# A nanobody against the mixed greasy and charged face of a PD-(D/E)XK endonuclease-like protein

## The site and the starting contacts

The target was a PD-(D/E)XK endonuclease-like domain-containing protein from a Gammaproteobacteria bacterium, possibly one domain of the full protein. Its site posed a mixed chemical problem. Strands presented a greasy, largely aromatic surface built from F10, W18, I20, Y22, Y67 and F74, and a neighboring helix added L32 and L36. Charges of both signs bordered this surface: D12, E13, E33 and E76 were acidic, while R8, R63 and R75 were basic. A binder therefore had to cover nonpolar area while placing the right charge beside each edge.

Target sequence: MRSVVIDRCFVDEAGTRWVIDYKTSRHEGGSLESFLEQEMQRYQGQLAGYVALGRALGPQPVRAALYFPLLGAFRELS

The binder was a nanobody of 126 residues, numbered sequentially along the chain rather than by an antibody scheme.

Starting nanobody: EVQLLESGGGLVQAGDSLRLSCAASGRTSRIQTMGWFRQAPGKEREFVAAIFVRIDITYYADSVKGRFTISRDNAKNTVYLQMNSLKPEDTAIYYCAAIRRGGKVTFVGAGHYDYWGQGTQVTVSS

The two are predicted to dock like this:
Amino acid sequence: MRSVVIDRCFVDEAGTRWVIDYKTSRHEGGSLESFLEQEMQRYQGQLAGYVALGRALGPQPVRAALYFPLLGAFRELS
Amino acid sequence: EVQLLESGGGLVQAGDSLRLSCAASGRTSRIQTMGWFRQAPGKEREFVAAIFVRIDITYYADSVKGRFTISRDNAKNTVYLQMNSLKPEDTAIYYCAAIRRGGKVTFVGAGHYDYWGQGTQVTVSS
Repeated sequence: MRSVVIDRCFVDEAGTRWVIDYKTSRHEGGSLESFLEQEMQRYQGQLAGYVALGRALGPQPVRAALYFPLLGAFRELS
Repeated sequence: EVQLLESGGGLVQAGDSLRLSCAASGRTSRIQTMGWFRQAPGKEREFVAAIFVRIDITYYADSVKGRFTISRDNAKNTVYLQMNSLKPEDTAIYYCAAIRRGGKVTFVGAGHYDYWGQGTQVTVSS
């Protein structure tokens, strides 16, 4: 992969650098919380890469997350 | 602590518009998400709309999408619910709610919300 596409990367007014990727995943049954936990595990390597990229952009503390617009769910990498 | 105060409810006719406000006070820097739920007589409380206050991410229930808009004014620690094309089915007590900082947000899940207002009545007559 030649580059990483991040849907939103910015510094908020509190000085936090956000790195957020949007996932169009759907959920059609079972526990929503279990599904979201599995998705975070599935993408944890990608999220770790986003944190590294964010730290390279500047000195601000970095918070990385996935947003699932079809589910209304926001999950931050701890 | 955080307190939430709703205002702007009232009696309107079908097709009218109404804007609800929810002012947050106290330790508002700990608020990550604000949203609106509603409860009609004899029904369970249901999700209406929410906004992630620092990032401007919004989410709407299907029943209000295209008619309602949630917005924020961070200088006033206030969120608004602009309700257009109101229907009798929108009649309910509207509750403001907030999620504290924690990184796990599911907008529609009432159990994720840490703070709740006392509610404001919206009545839509036909």

Structures and binding changes alike were computed, and no experiment has checked either.

In the starting model, CDR2 covered much of the strand surface. The binder's F52 and I55 packed against the target's W18 and F74, I55 also reached F10, I57 lay against Y67 and F74, and Y59 contacted G72. R54 formed a salt bridge with D12 and a hydrogen bond to T16, although it also sat near the like-charged R63. In CDR3, K104 packed against R75, T106 hydrogen-bonded to R75, and V105 and F107 made backbone-to-backbone hydrogen bonds with F74 and G72. This design was the first baseline.

## CDR1 and CDR3 beside F74 and the helix

The first mutant combined G103A and F107G, both in CDR3. Its predicted affinity fell by a large margin, and the baseline was kept. G103 had made no steady contact with the target, whereas F107 had packed on Y67 and G72. The mutant's own pose was not modelled reliably, so its new contacts could not be read. Removing the whole aromatic side chain at 107 may have cost nonpolar contact, but the two mutations were not separated.

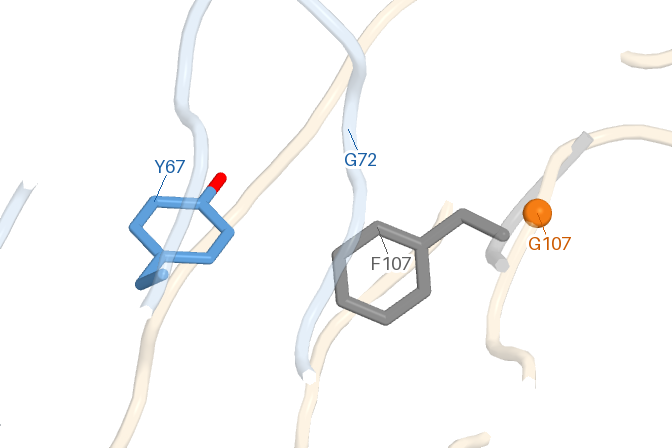
Close-up of F107G near the target's Y67 and G72, with the old side chain in gray, the new one in orange and target residues in blue. Each close-up shows one of several predicted models, with close polar atoms joined by dashes; the text follows the consensus of the predictions, so the two can differ.

The next mutant carried Q32Y in CDR1 and T106I in CDR3. Computed binding went up, and both mutations entered the new baseline. Q32 had made only marginal contact with R63 and E76; Y32 packed against F74 and hydrogen-bonded to E76. At 106, the threonine's hydrogen bond to R75 was exchanged for isoleucine packing against L32 and L36. A plausible reading is that both new side chains matched the nonpolar surface better, though this mutant alone could not divide the gain between them.

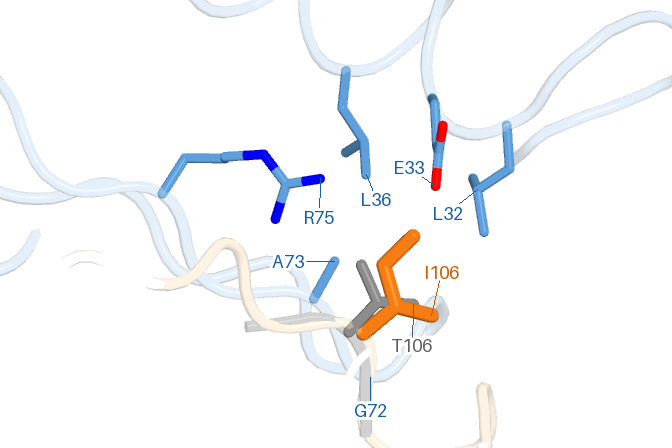
Close-up of T106I near the target's L32, L36 and R75.

Y32T then tested the CDR1 position by itself. The mutant was expected to be a weaker binder than the baseline, so Y32 stayed. Threonine made no steady contact with the target, losing both the packing on F74 and the hydrogen bond to E76. The binder's I55 also lost its contact with I20. Threonine's small side chain, which has no aromatic ring, probably could not replace what tyrosine had supplied.

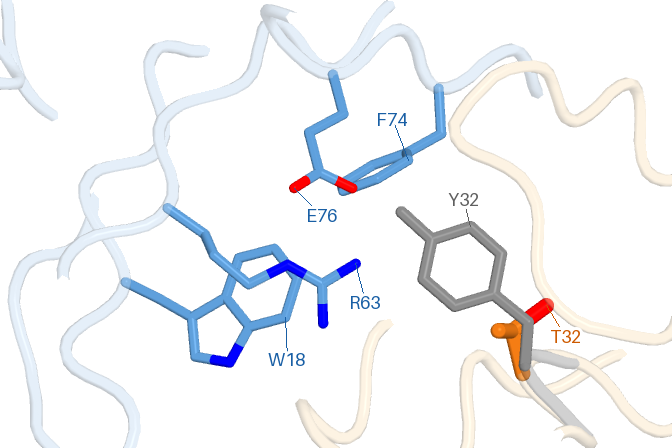
Close-up of Y32T near the target's F74 and E76.

With I106F, also a single mutation, the modelled interaction got weaker, and I106 was retained. Phenylalanine still packed on L32 but exchanged L36 for A73. Elsewhere the model gained contacts: Y32 packed on W18, and K104 formed a salt bridge with E33. These did not offset the change. The larger aromatic ring may have suited the leucine pair less well than isoleucine did.

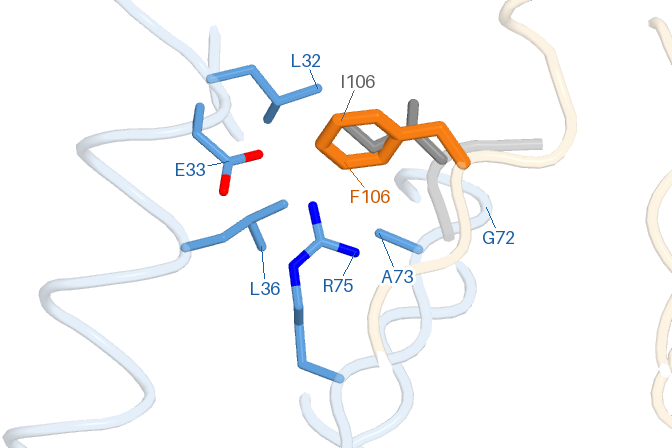
Close-up of I106F near the target's L32, L36 and A73.

## The R63 edge and the CDR2 strand

T33A in CDR1 and R101E in CDR3 were introduced together. Predicted affinity rose, and both mutations were carried forward. Position 33 made no steady contact with the target before or after. R101 had placed a positive charge near the target's R63, while E101 formed a salt bridge with it. That reversal from like to opposite charge is the likelier source of the gain, but T33A was never tested apart from it. The improvement came even though F107 lost its packing on Y67.

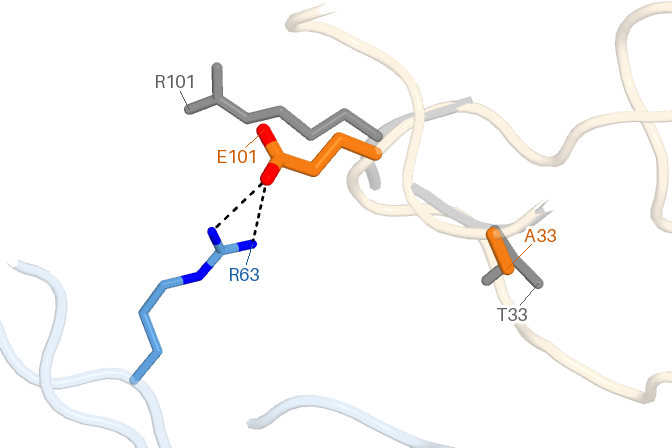
Close-up of R101E and T33A near the target's R63.

The mutant with Y59M in CDR2 and F107Q in CDR3 was expected to be a much weaker binder, and neither mutation was kept. M59 still packed on G72. Q107 preserved the backbone hydrogen bond with G72 and added a hydrogen bond to Y67, but lost its packing on G72. Loss of the aromatic ring at 107 is one possible cause; the contacts alone did not account for so large a drop, and the two mutations were not tested apart.

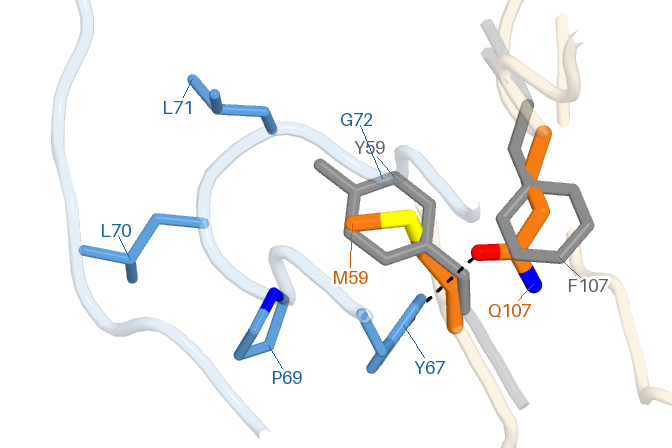
Close-up of Y59M and F107Q near the target's Y67 and G72.

I57V and Y59D, both in CDR2, were tried next as a pair. Computed binding went down sharply, leaving the baseline unchanged. I57 had packed on Y22 and Y67, and the shorter valine kept only Y67. D59 had just a marginal contact with G72 where tyrosine had packed. Nearby, R54 gained packing on W18 but lost its hydrogen bond to T16, I55 lost W18, and the binder's framework residue N74 packed on E13. Less nonpolar surface across the pair may explain the fall, with no way to apportion it.

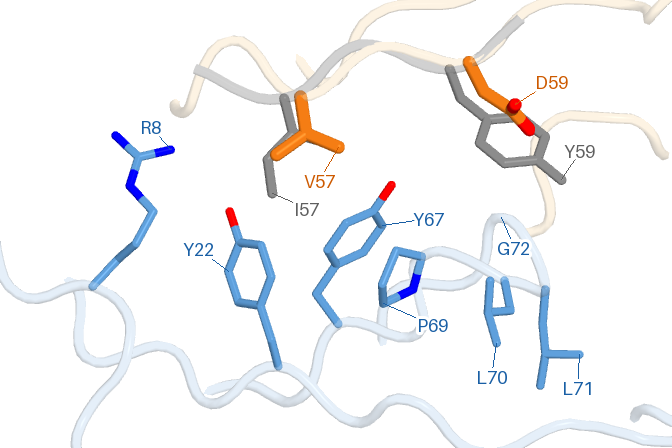
Close-up of I57V and Y59D near the target's Y22, Y67 and G72.

R54W in CDR2 was paired with I106S in CDR3. The modelled interaction became far weaker, and the baseline stood. W54 gave up the salt bridge with D12 and the hydrogen bond to T16, touching F10, D12 and E13 only marginally. S106 hydrogen-bonded to R75 but no longer packed on L32, E33 and L36, and Y32 lost its packing on F74. Small, polar serine was probably a poor partner for the leucines, although the share due to R54W remained unknown.

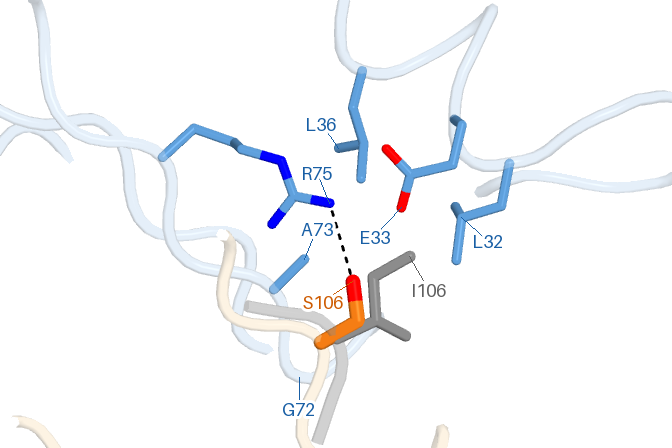
Close-up of I106S near the target's L32, L36 and R75.

I57W was a single mutation, and its predicted affinity fell by a large margin; I57 remained. Tryptophan made more contacts of its own, packing on I20, Y22, Y67 and F74 and hydrogen-bonding to Y22. Its neighbors lost some, however: R54 no longer hydrogen-bonded to T16, and I55 left I20 and F74. The extra bulk may have disturbed the surrounding CDR2 contacts.

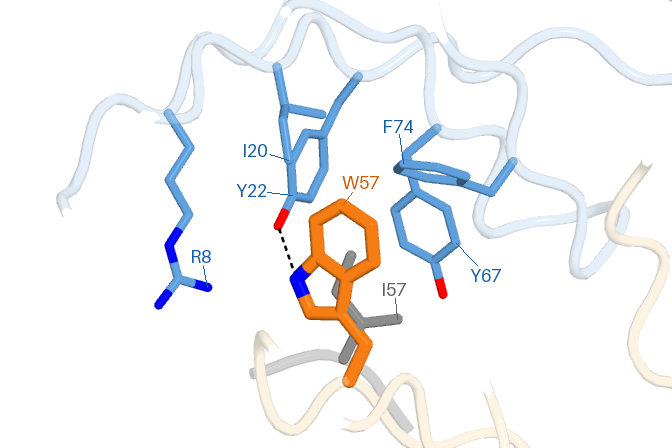
Close-up of I57W near the target's I20, Y22, Y67 and F74.

## CDR3 beside R75 and G72

K104E and V105L changed adjacent CDR3 residues. The mutant was expected to be a far weaker binder, and both mutations were dropped. K104 had packed on R75; E104 made only marginal contact with E33, L36 and R75, without a modelled salt bridge. L105 retained its packing on F74 and its backbone-to-backbone hydrogen bond there, while the backbone hydrogen bond from 105 to R75 disappeared. The contacts did not clearly explain the size of the fall, nor which mutation caused it.

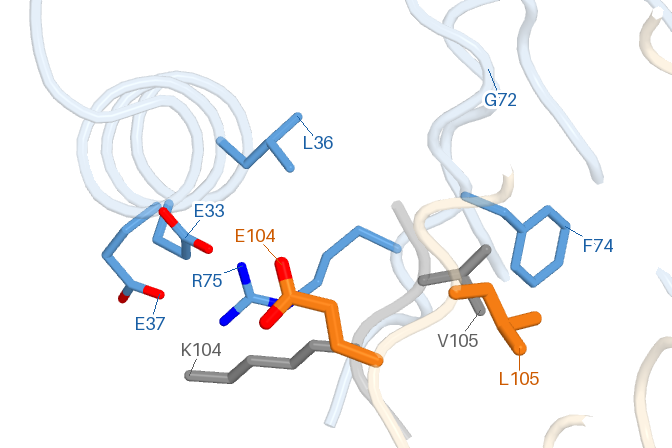
Close-up of V105L and K104E near the target's L36, F74 and R75.

Y59R in CDR2 and F107W in CDR3 left computed binding about where it was, so the baseline was not replaced. The side chain of R59 hydrogen-bonded to the backbone of P69 in place of tyrosine's packing on G72. W107 kept both the backbone hydrogen bond and the packing at G72 and added a hydrogen bond to Y67. Keeping an aromatic residue at 107 may have helped this pair hold level.

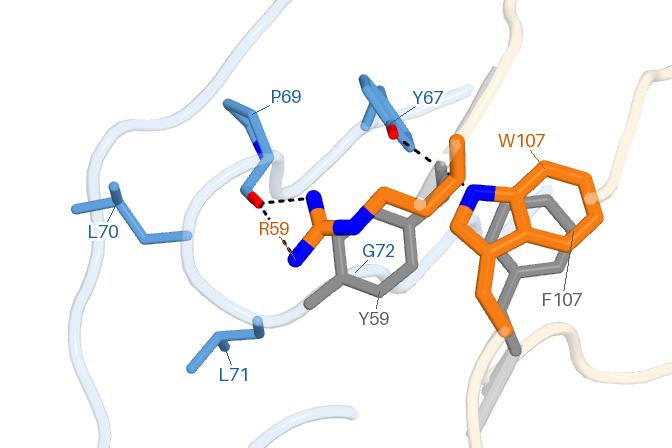
Close-up of Y59R and F107W near the target's Y67, P69 and G72.

## The aromatic patch under CDR2

F52W, tested alone, gave a weaker modelled interaction, and F52 was kept. In the baseline F52 packed on F74; W52 reached W18 and I20 as well, and R54 gained packing on W18. The added contacts did not explain the decline, which may reflect a cost of the larger ring that they do not show.

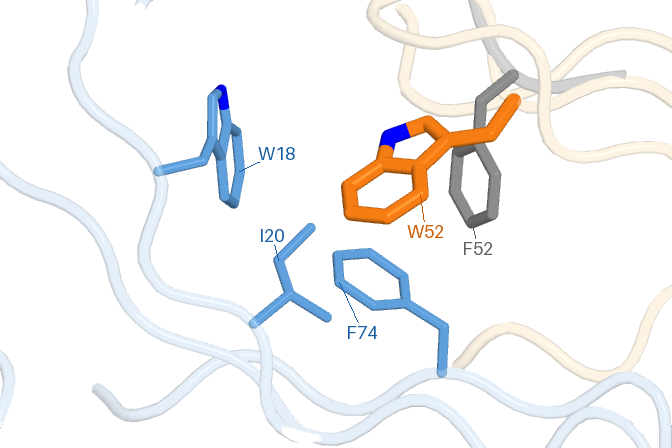
Close-up of F52W near the target's W18, I20 and F74.

For I57M, predicted affinity fell, and isoleucine again stayed in place. Methionine preserved the packing on Y22 and Y67 and added F74. Nothing in these contacts accounted for the loss.

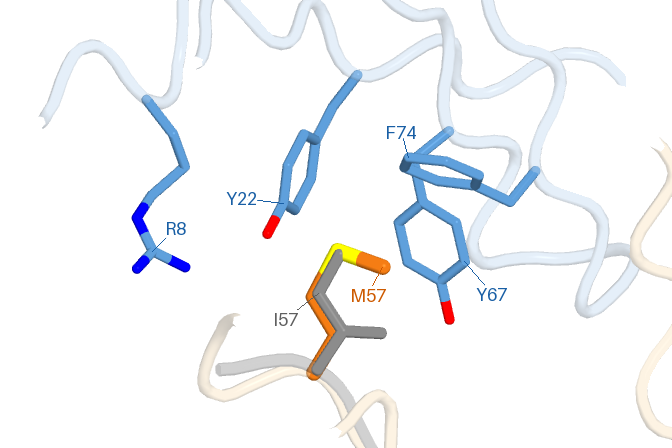
Close-up of I57M near the target's Y22, Y67 and F74.

F52W returned alongside T58R, also in CDR2. Computed binding went down by a large margin, and neither mutation was adopted. W52 packed on W18 and F74, R54 gained W18, and F107 regained Y67. Position 58 made only marginal contact with Y67 as either threonine or arginine. Since F52W alone had also lowered the prediction, T58R evidently did not rescue it; the contacts gave no clear reason for the larger fall.

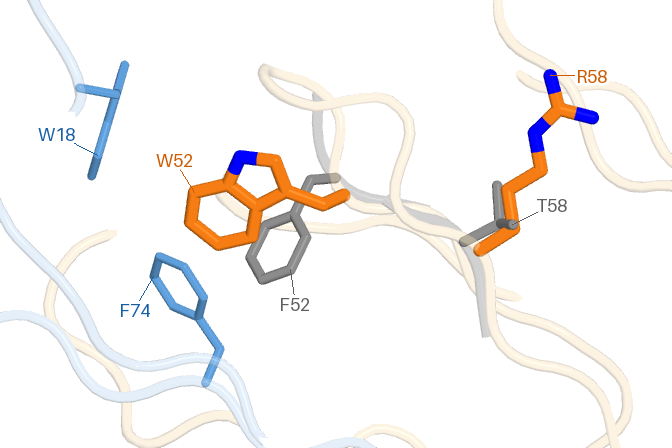
Close-up of F52W and T58R near the target's W18 and F74.

## The charged edges at R75 and D12

K104D was a single mutation in CDR3. The mutant was expected to be a stronger binder and became the new baseline. Lysine had packed on R75 despite their like charges. Aspartate packed on L36 and R75 and formed a salt bridge with R75, a better match of charge that probably outweighed the loss of V105's backbone hydrogen bond to R75.

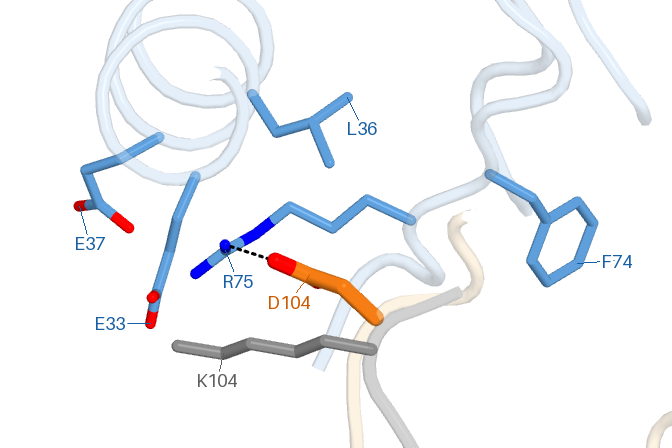
Close-up of K104D near the target's L36 and R75.

R54S in CDR2 and D104N in CDR3 were then combined. Predicted affinity was essentially unchanged, and the baseline was retained. S54 still packed on D12 but lost the salt bridge there and the hydrogen bond to T16. N104 kept L36 and replaced the salt bridge to R75 with a hydrogen bond. The lost ionic contacts might have suggested a decline; relief of the like charges of R54 and R63 may have offset them.

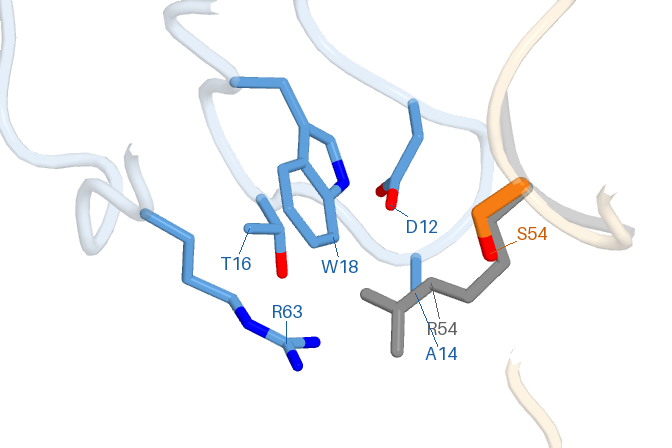
Close-up of R54S near the target's D12, T16 and R63.

## The final complex

The best design overall was the K104D mutant, which differed from the start by Q32Y, T33A, R101E, K104D and T106I. It was predicted to bind far more strongly than the starting nanobody, and its interface was modelled with confidence.

Final nanobody: EVQLLESGGGLVQAGDSLRLSCAASGRTSRIYAMGWFRQAPGKEREFVAAIFVRIDITYYADSVKGRFTISRDNAKNTVYLQMNSLKPEDTAIYYCAAIREGGDVIFVGAGHYDYWGQGTQVTVSS

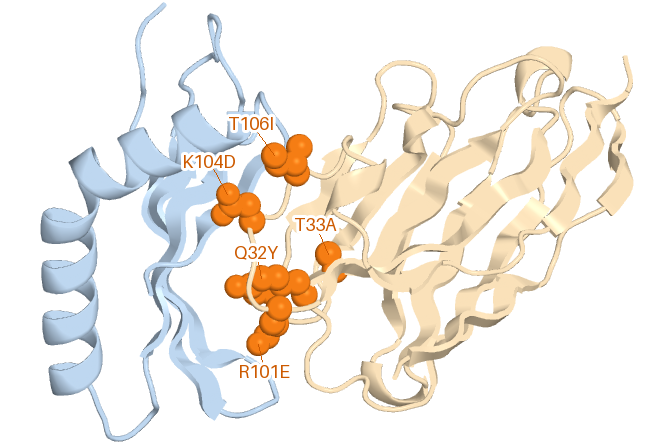
The whole final complex, with the target in pale blue, the binder in pale orange and the side chains that differ from the start as orange spheres.

## What this target wants from a binder

The predictions favored a nonpolar center with charges matched at its edges. Against F74 and E76, position 32 called for an aromatic side chain that could also hydrogen-bond, as tyrosine did. Against L32 and L36, isoleucine at 106 was preferred to phenylalanine; serine and threonine appeared only in less favored designs that carried other differences too.

In CDR2, F52 and I57 were best left alone. Tryptophan at 52 and tryptophan or methionine at 57 each lowered the prediction, even while adding contacts, so a longer contact list was not a reliable guide. Valine at 57 was tested only with Y59D. At 107 an aromatic residue looked advisable: glycine and glutamine appeared in much weaker mutants, whereas tryptophan was tolerated alongside Y59R. That pair also suggested that Y59 was not strictly required.

At the basic edges, acidic side chains were favored: aspartate at 104 beside R75 and, less certainly because T33A accompanied it, glutamate at 101 beside R63. Acidity alone was not a guarantee, since K104E failed to form the salt bridge in a mutant that also carried V105L. The pairing of R54 with D12 looked sensible but was not shown to be essential, because R54S with D104N held level. Overall, the predictions advised against like charges facing R63 or R75, polar replacements over the leucines, and extra bulk at 52 or 57.